# Nanobody mutations at a loop surface of a Rieske protein

A binding site made mostly of loops poses a problem of mixed chemistry. Nonpolar side chains need to be covered, exposed backbone groups need hydrogen-bond partners in place of water, and nearby charges have to be accommodated. The target here is a Rieske domain-containing protein from unclassified Chloroflexota, possibly a single domain of it, and the binder is a 112-residue nanobody. Structures and outcomes are computed rather than measured, so every effect on binding is a prediction.

Target sequence: MLTAPRSALVTRLRRRQALRLGIGGGIAIVLAEFGGAFGAFFRPLRQSPFGGIVEAGPIDDILAYFRDTDDAPFLVTKGRYYLLHAPDGLLAAYRVCTHLGCVYRFEPSENQFHCPCHSSLFDRRTGVVLGGPAMRPLDLFPVQIVDGVVAVNTDPRQGNLLRRTGYDAGQATPAP

Starting nanobody: EVQLVESGGGLVQAGGSLRLSCVASGITLKDNVTAWYRQPPGNERDWVATIYRGDTYYADSVKGRFTVSRDNAKNTLYLQMNSLEPEDTATYYCWDDYGRIWGQGTLVTVSS

The predicted pose of the binder on its target:
Amino acid sequence: MLTAPRSALVTRLRRRQALRLGIGGGIAIVLAEFGGAFGAFFRPLRQSPFGGIVEAGPIDDILAYFRDTDDAPFLVTKGRYYLLHAPDGLLAAYRVCTHLGCVYRFEPSENQFHCPCHSSLFDRRTGVVLGGPAMRPLDLFPVQIVDGVVAVNTDPRQGNLLRRTGYDAGQATPAP
Amino acid sequence: EVQLVESGGGLVQAGGSLRLSCVASGITLKDNVTAWYRQPPGNERDWVATIYRGDTYYADSVKGRFTVSRDNAKNTLYLQMNSLEPEDTATYYCWDDYGRIWGQGTLVTVSS
């Protein structure tokens, strides 16, 4: 009765199984990565264009962003606004400089908003003027939290866009 | 009545120092954005320095030479100006964003 040694047979089977598992495992990882990317690519867009309701995202993710970045403004390009973490809650600052209407931006190296046209400077948390020729704070869009999602009404017309002279707590949408 | 009153301007030689003061009445400066601006002869008013919630901000042309501070007990804004240059010649104004108010200005002349 001729039988191969159990150790030699088991080693041969384990090598075949290990190769198949390694190839199968590699293929599964690649398919999972592509499936995830593919699914994300085809996820329906729920945002309105500028001038309508533009969502910033889930409140918990946004609060984590502010915690992780020490309140760096959160840019929402499609809504033309920055979401700010003010002392009293959330603000949505319209991305238009209150001097002459240039597009300002957050400068991480300065930790403030900076308008490139004439160097108006604004506070990252409240949008008040810190320097330069601008003489009033950044204008605000209304912020709502609906079913745990931060949503901003980006209608730039008077009656929706808040033109203000300073920051006060009543301007902020409370957030945990 | 709300007022901001600047003082401490004058004639100084290049390389010299001055300290400007701005005393507020009718408003409290604490927690407001309060700032120094200057208007050189024949030019527009330029931002110089700001204090807000204990943080200070400076125009590039004055960084390292000027220091803004505020004494909340005296309701007074200060500007310490060191290493003065002829281009610092201007009327200096105090600004408070809550009151939306300017002071009358104090003239600083830096001779070469």
């Amino acid at each position: 009765m001729l039988t191969a040694p159990r150790s030699a047979l088991v080693t041969r089977l384990r090598r075949r199984q290990a190769l198949r598992l390694g190839i199968g495992g590699g293929i599964a990882i690649v398919l999972a990565e592509f499936g995830g990317a593919f699914g994300a690519f085809f996820r329906p867009l729920r945002q309105s264009p500028f001038g309508g309701i533009v969502e910033a995202g889930p409140i918990d993710d946004i609060l984590a962003y502010f915690r992780d970045t020490d309140d760096a403004p959160f840019l929402v390009t499609k809504g033309r606004y920055y979401l700010l973490h003010a002392p009293d809650g959330l603000l949505a600052a319209y991305r238009v400089c209150t001097h002459l209407g240039c597009v300002y931006r957050f400068e991480p190296s300065e930790n403030q908003f900076h308008c490139p046209c004439h160097s108006s400077l604004f506070d990252r948390r409240t949008g008040v003027v810190l320097g330069g020729p601008a003489m009033r704070p950044l204008d605000l869009f209304p912020v709502q939290i609906v079913d745990g999602v931060v949503a901003v009404n980006t209608d730039p017309r008077q009656g929706n866009l808040l033109r203000r002279t300073g920051y006060d707590a009543g301007q902020a949408t409370p957030a945990p | 009545e709300v007022q901001l009153v600047e003082s401490g301007g004058g004639l100084v030689q290049a390389g010299g120092s001055l300290r400007l003061s701005c005393v507020a009445s009718g408003i409290t400066l604490k927690d407001n954005v309060t700032a120094w601006y200057r208007q050189p002869p024949g030019n527009e008013r330029d931002w110089v320095a700001t204090i807000y919630r204990g943080d200070t901000y400076y125009a590039d042309s004055v960084k390292g030479r000027f220091t803004v501070s505020r004494d909340n007990a005296k309701n007074t804004l200060y500007l310490q100006m060191n290493s003065l240059e002829p281009e610092d010649t201007a009327t200096y104004y105090c600004w408070d964003d809550y009151g939306r108010i300017w002071g009358q200005g104090t003239l600083v002349t830096v001779s070469s």

Residues are numbered sequentially along each chain, not by an antibody scheme. In the starting model, the nanobody's V33 in CDR1 rests on target V128. In CDR2, Y52 lies against target D123, V128 and L130, while T50 and Y57 also touch L130, with T50 hydrogen bonding to its backbone. Framework W47 covers target L121, L130, G131 and G132. Two more framework residues, Y37 and W102, meet target M135, and Y37 hydrogen bonds to the G132 backbone. R100 in CDR3 reaches target M135 and T165.

Each candidate is made from the running best and compared with it.

## R100D

R100D ranks worse than the starting design. The CDR3 arginine hydrogen bonds to the backbone of target M135 and leans on T165, whereas the aspartate variant cannot be placed reliably on the target. A short, acidic side chain probably cannot reproduce that bond, so R100 is retained.

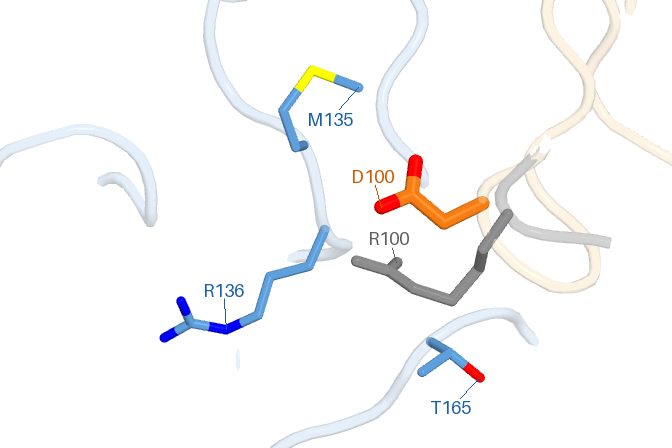
R100D near target M135, R136 and T165, with the old side chain in gray, the new one in orange and target residues in blue. These views use one predicted model apiece and draw its polar contacts as dashes; a bond that most other predictions lack is treated as absent in the text.

## Y57D

Y57D is predicted to be deleterious. The CDR2 tyrosine sits against target L130, and with aspartate the model finds no dependable binding arrangement. A small carboxylate is presumably a poor substitute for an aromatic ring beside a leucine. The starting design remains the running best.

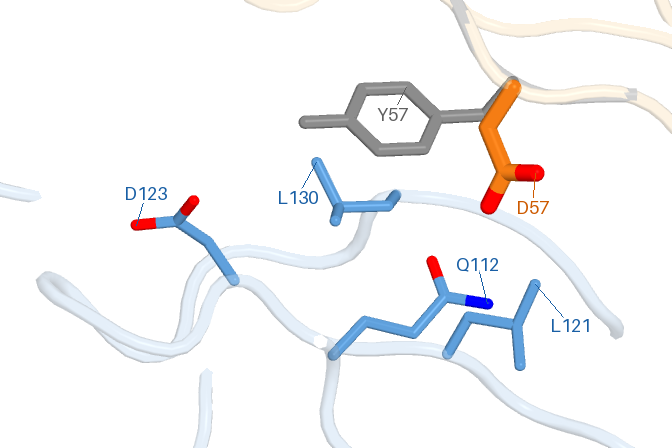
Y57D, laid onto the earlier design's pose, with target Q112, L121, D123 and L130.

## Y98N

Y98N ranks better and is carried forward. Neither tyrosine nor asparagine at this CDR3 position touches the target consistently, so the contacts do not explain the gain.

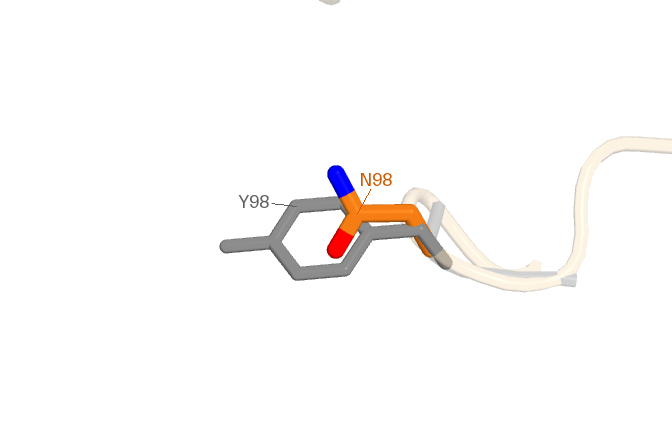
Y98N, with no target residue close enough to be drawn.

## R53L/D55E

R53L/D55E ranks far better and becomes the running best. Neither original CDR2 residue has a lasting target contact. Now L53 rests against target P87 and R125 and makes a backbone hydrogen bond to R125, while E55 forms salt bridges with target R124 and R125. Removing a positive charge near two arginines and lengthening an acidic side chain toward them both make chemical sense, but their contributions cannot be separated.

The nanobody also shifts. Its Y52 gains a backbone hydrogen bond to target R125 and contact with T126, and its Y57 reaches target Q112. In exchange, Y37 and W47 lose their interactions with target G132, and CDR3 residue W95 loses contact with target M135.

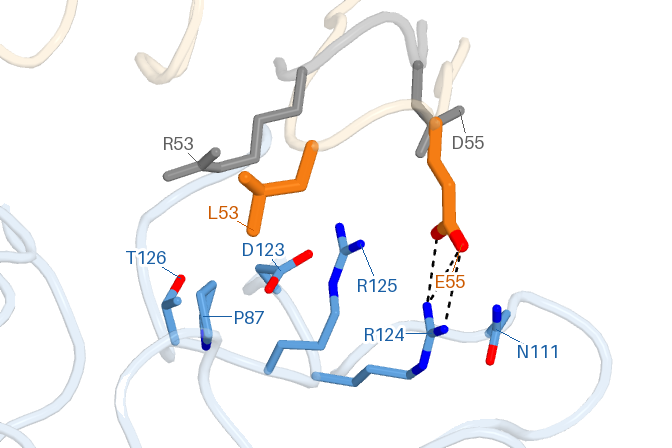
R53L/D55E with target P87, N111, D123, R124, R125 and T126.

## Y52F

Y52F is expected to hurt binding. Phenylalanine keeps the tyrosine's contacts with target D123, T126, V128 and L130, but the side-chain hydrogen bond to T126 and the backbone bond to R125 both disappear. Because the two residues differ only by a hydroxyl, that group appears to matter at the polar edge of this patch. Y52 stays.

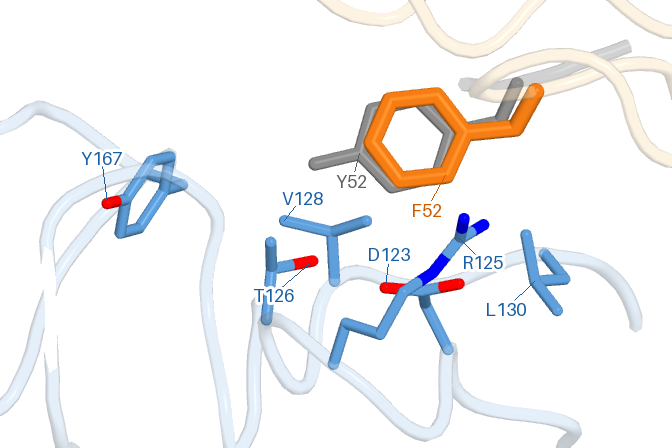
Y52F with target D123, R125, T126, V128, L130 and Y167.

## T50V/Y52W

T50V/Y52W ranks far worse and is discarded. In the running best, T50 hydrogen bonds to the backbone of target L130 and Y52 bonds to T126, but the variant has no trustworthy placement. Valine resembles threonine in shape but lacks its hydroxyl, and tryptophan is bulkier than tyrosine, with a differently placed donor. Either change, or both, could be responsible.

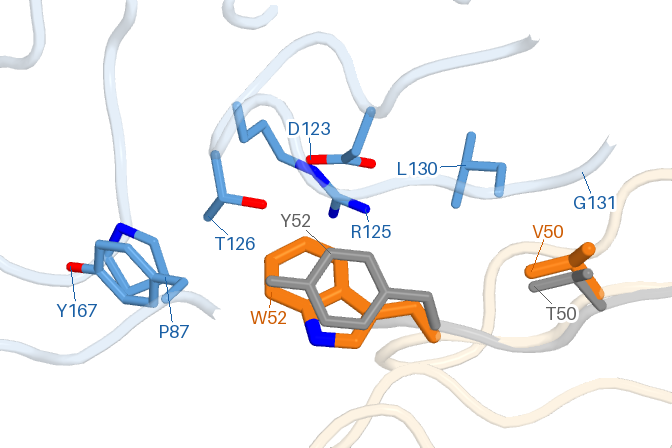
T50V/Y52W, laid onto the earlier design's pose, with target P87, D123, R125, T126, L130, G131 and Y167.

## Y52P

For Y52P, the predicted effect is strongly deleterious. The tyrosine spans target D123, T126, V128 and L130, whereas the proline variant leaves the binding geometry uncertain. Proline supplies neither an aromatic face nor a hydroxyl, and it may also distort the CDR2 backbone. The running best is unchanged.

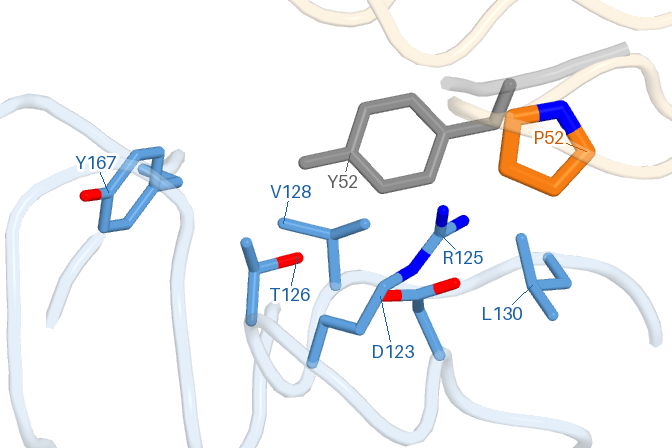
Y52P, laid onto the earlier design's pose, with target D123, R125, T126, V128, L130 and Y167.

## L53V/R100Y

L53V/R100Y ranks far worse and is not kept. It replaces the leucine that meets target P87 and R125 along with the arginine that bonds to the M135 backbone, and no reliable complex emerges. Valine has less reach than leucine, and tyrosine is more rigid than arginine and uncharged, but the loss cannot be assigned to one mutation.

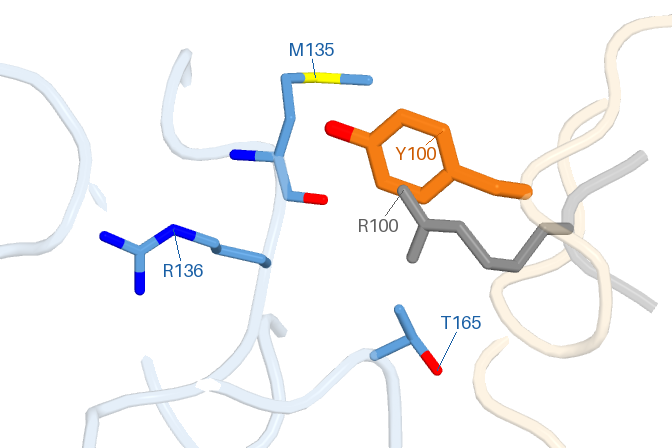
The R100Y mutation with target M135, R136 and T165.

## D97Q

D97Q is expected to help greatly and joins the running best. The CDR3 aspartate only grazes target V128. Glutamine hydrogen bonds to the backbone of target V129 and fits against V129 and P137. It is one methylene longer, neutral and able to donate hydrogen bonds, which plausibly suits a backbone group set among nonpolar side chains.

Elsewhere, the nanobody's Y37 recovers its bond to the target G132 backbone, and both Y37 and W95 meet M135 again. CDR2 gives some ground: Y52 loses its backbone bond to target R125 and its close fit against T126, though it still hydrogen bonds to T126, and L53 leaves target P87.

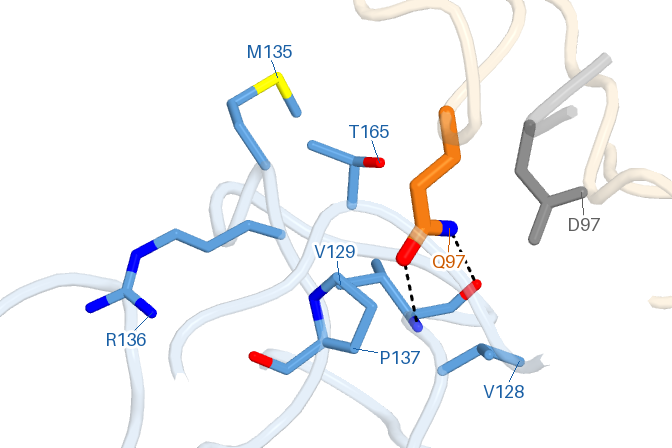
D97Q with target V128, V129, M135, R136, P137 and T165.

## Y52D

Y52D ranks far worse than the running best and is dropped. Tyrosine covers target D123, V128 and L130 and bonds to T126, while the aspartate variant cannot be positioned with confidence. Removing the ring and introducing a negative charge near D123 are both likely to be unfavorable.

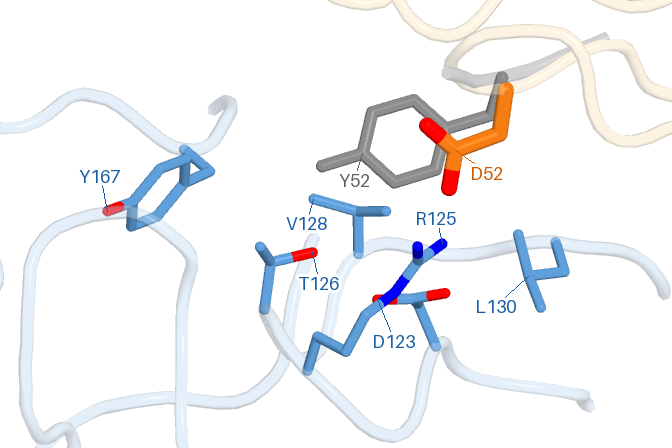
Y52D, laid onto the earlier design's pose, with target D123, R125, T126, V128, L130 and Y167.

## N98K/R100D

N98K/R100D is predicted to be neutral and is not adopted. By this stage, the nanobody's N98 makes a backbone hydrogen bond to target T165, and lysine preserves it. R100 now only leans on T165, a contact that aspartate gives up.

R100D alone ranks worse in the starting design, where the arginine also bonds to target M135. The absence of that bond here may make the position more tolerant, although compensation by N98K is also possible.

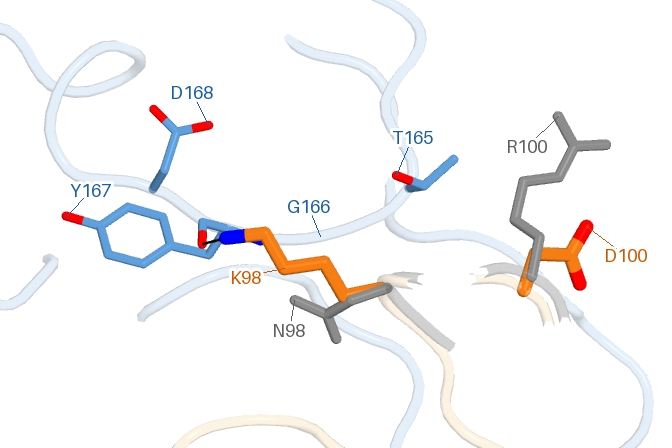
N98K/R100D with target T165, G166, Y167 and D168.

## N32D/G99K

N32D/G99K ranks better, and both mutations are carried forward. Neither position 32 in CDR1 nor position 99 in CDR3 has a persistent target contact before or after. The contacts therefore offer no explanation, and neither mutation can be credited alone.

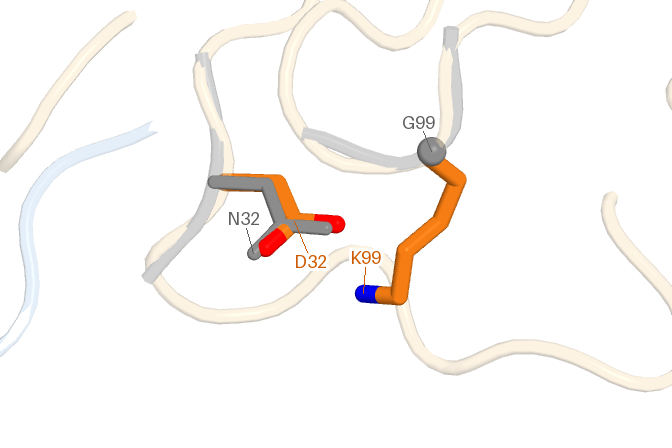
N32D/G99K, with no target residue near enough to be drawn.

## Y52R

Y52R is expected to hurt substantially, so tyrosine is retained. Arginine forms a salt bridge with target D123 and still touches V128, but it loses the L130 contact and the hydrogen bond to T126. The nanobody's Q97 also loses contact with target P137. The new charge pair apparently cannot make up for what the ring and hydroxyl provide.

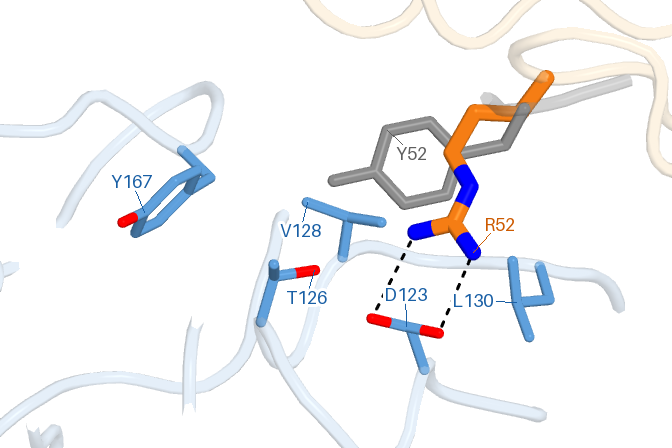
Y52R with target D123, T126, V128, L130 and Y167.

## N98V

N98V ranks worse and is set aside. The backbone hydrogen bond to target T165 disappears, and valine only brushes T165 and G166. Since asparagine and lysine both support this bond, valine's branching next to the main chain may disfavor the loop shape it requires.

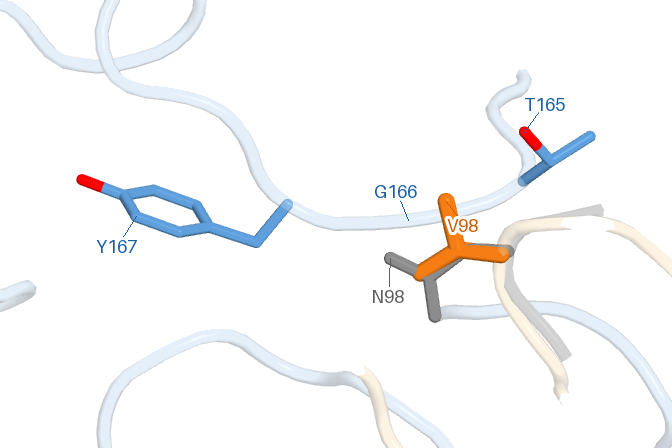
N98V with target T165, G166 and Y167.

## Y52M/Y57G

Y52M/Y57G is predicted to be strongly deleterious and is discarded. Both CDR2 tyrosines contact target L130, and Y52 also engages D123, T126 and V128. Without them, the model settles on no credible arrangement. Methionine lacks the ring and hydroxyl and glycine has no side chain, so both may contribute, in unknown shares.

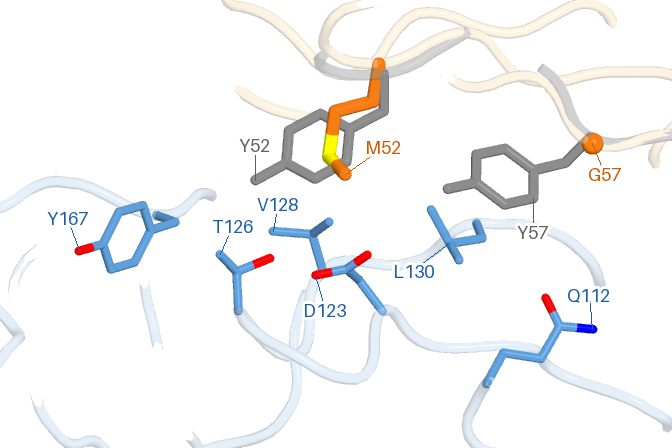
Y52M/Y57G, laid onto the earlier design's pose, with target Q112, D123, T126, V128, L130 and Y167.

## Q97N

Q97N ranks far worse, and glutamine stays. Asparagine makes only glancing contact with target V129, losing both the hydrogen bond to its backbone and the contact with P137. The nanobody shifts, so that Y52 and L53 regain backbone bonds to target R125 and L53 returns to P87. Meanwhile, Y37 loses target G132 and M135, and W47 loses G132.

Asparagine has the same amide as glutamine but is as short as the original aspartate. This suggests that reach matters at position 97 and that removing the charge is not enough.

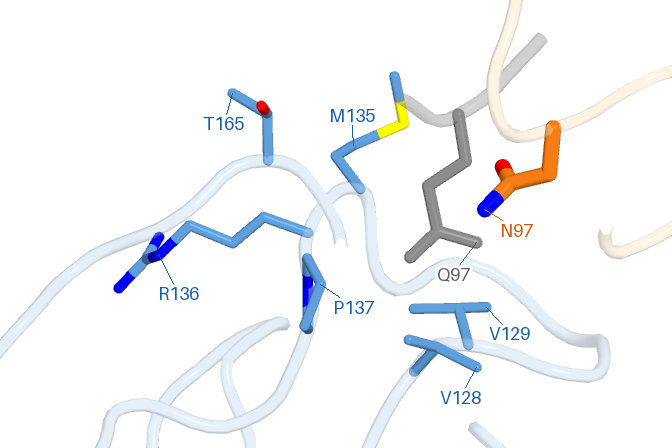
Q97N with target V128, V129, M135, R136, P137 and T165.

## The final design and what the target favors

The best design overall carries N32D/R53L/D55E/D97Q/Y98N/G99K. It ranks far better than the start, and its interface is predicted with confidence.

Final nanobody: EVQLVESGGGLVQAGGSLRLSCVASGITLKDDVTAWYRQPPGNERDWVATIYLGETYYADSVKGRFTVSRDNAKNTLYLQMNSLEPEDTATYYCWDQNKRIWGQGTLVTVSS

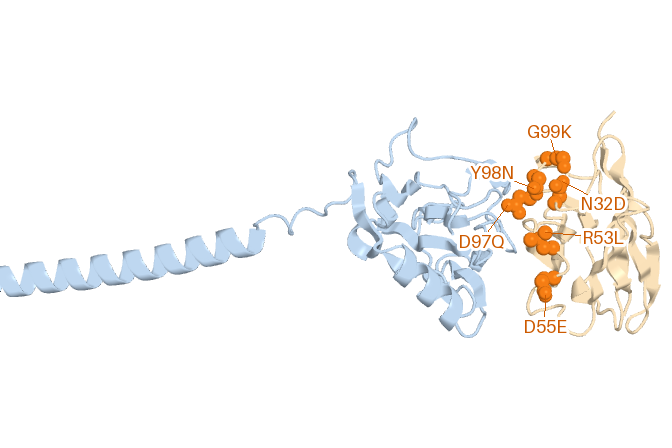
The whole final complex, with the target in pale blue, the nanobody in pale orange and side chains that differ from the start as orange spheres.

The predictions favor a binder that covers the target's nonpolar V128, L130 and M135 while hydrogen bonding to the neighboring backbone. On the nanobody, V33 meets V128, and T50, W47 and Y57 gather around L130. Y37, W95 and W102 supply aromatic cover for M135. T50 and Y37 bond to the target backbone at L130 and G132, though neither is tested alone.

The clearest preferences are for tyrosine at binder position 52, offering a ring to target V128 and L130 and a hydroxyl to T126, and for glutamine at 97, long enough to reach V129 and P137. Position 98 favors a residue such as asparagine that permits a backbone bond to target T165, beside which R100 also rests. L53 and E55 are favored as a pair near target R124 and R125, although their contacts are not among the steady ones in the final model.

The models argue against trading Y52 for another residue, even one that gains a salt bridge, and against aspartate at 57, a shorter side chain at 97 or valine at 98.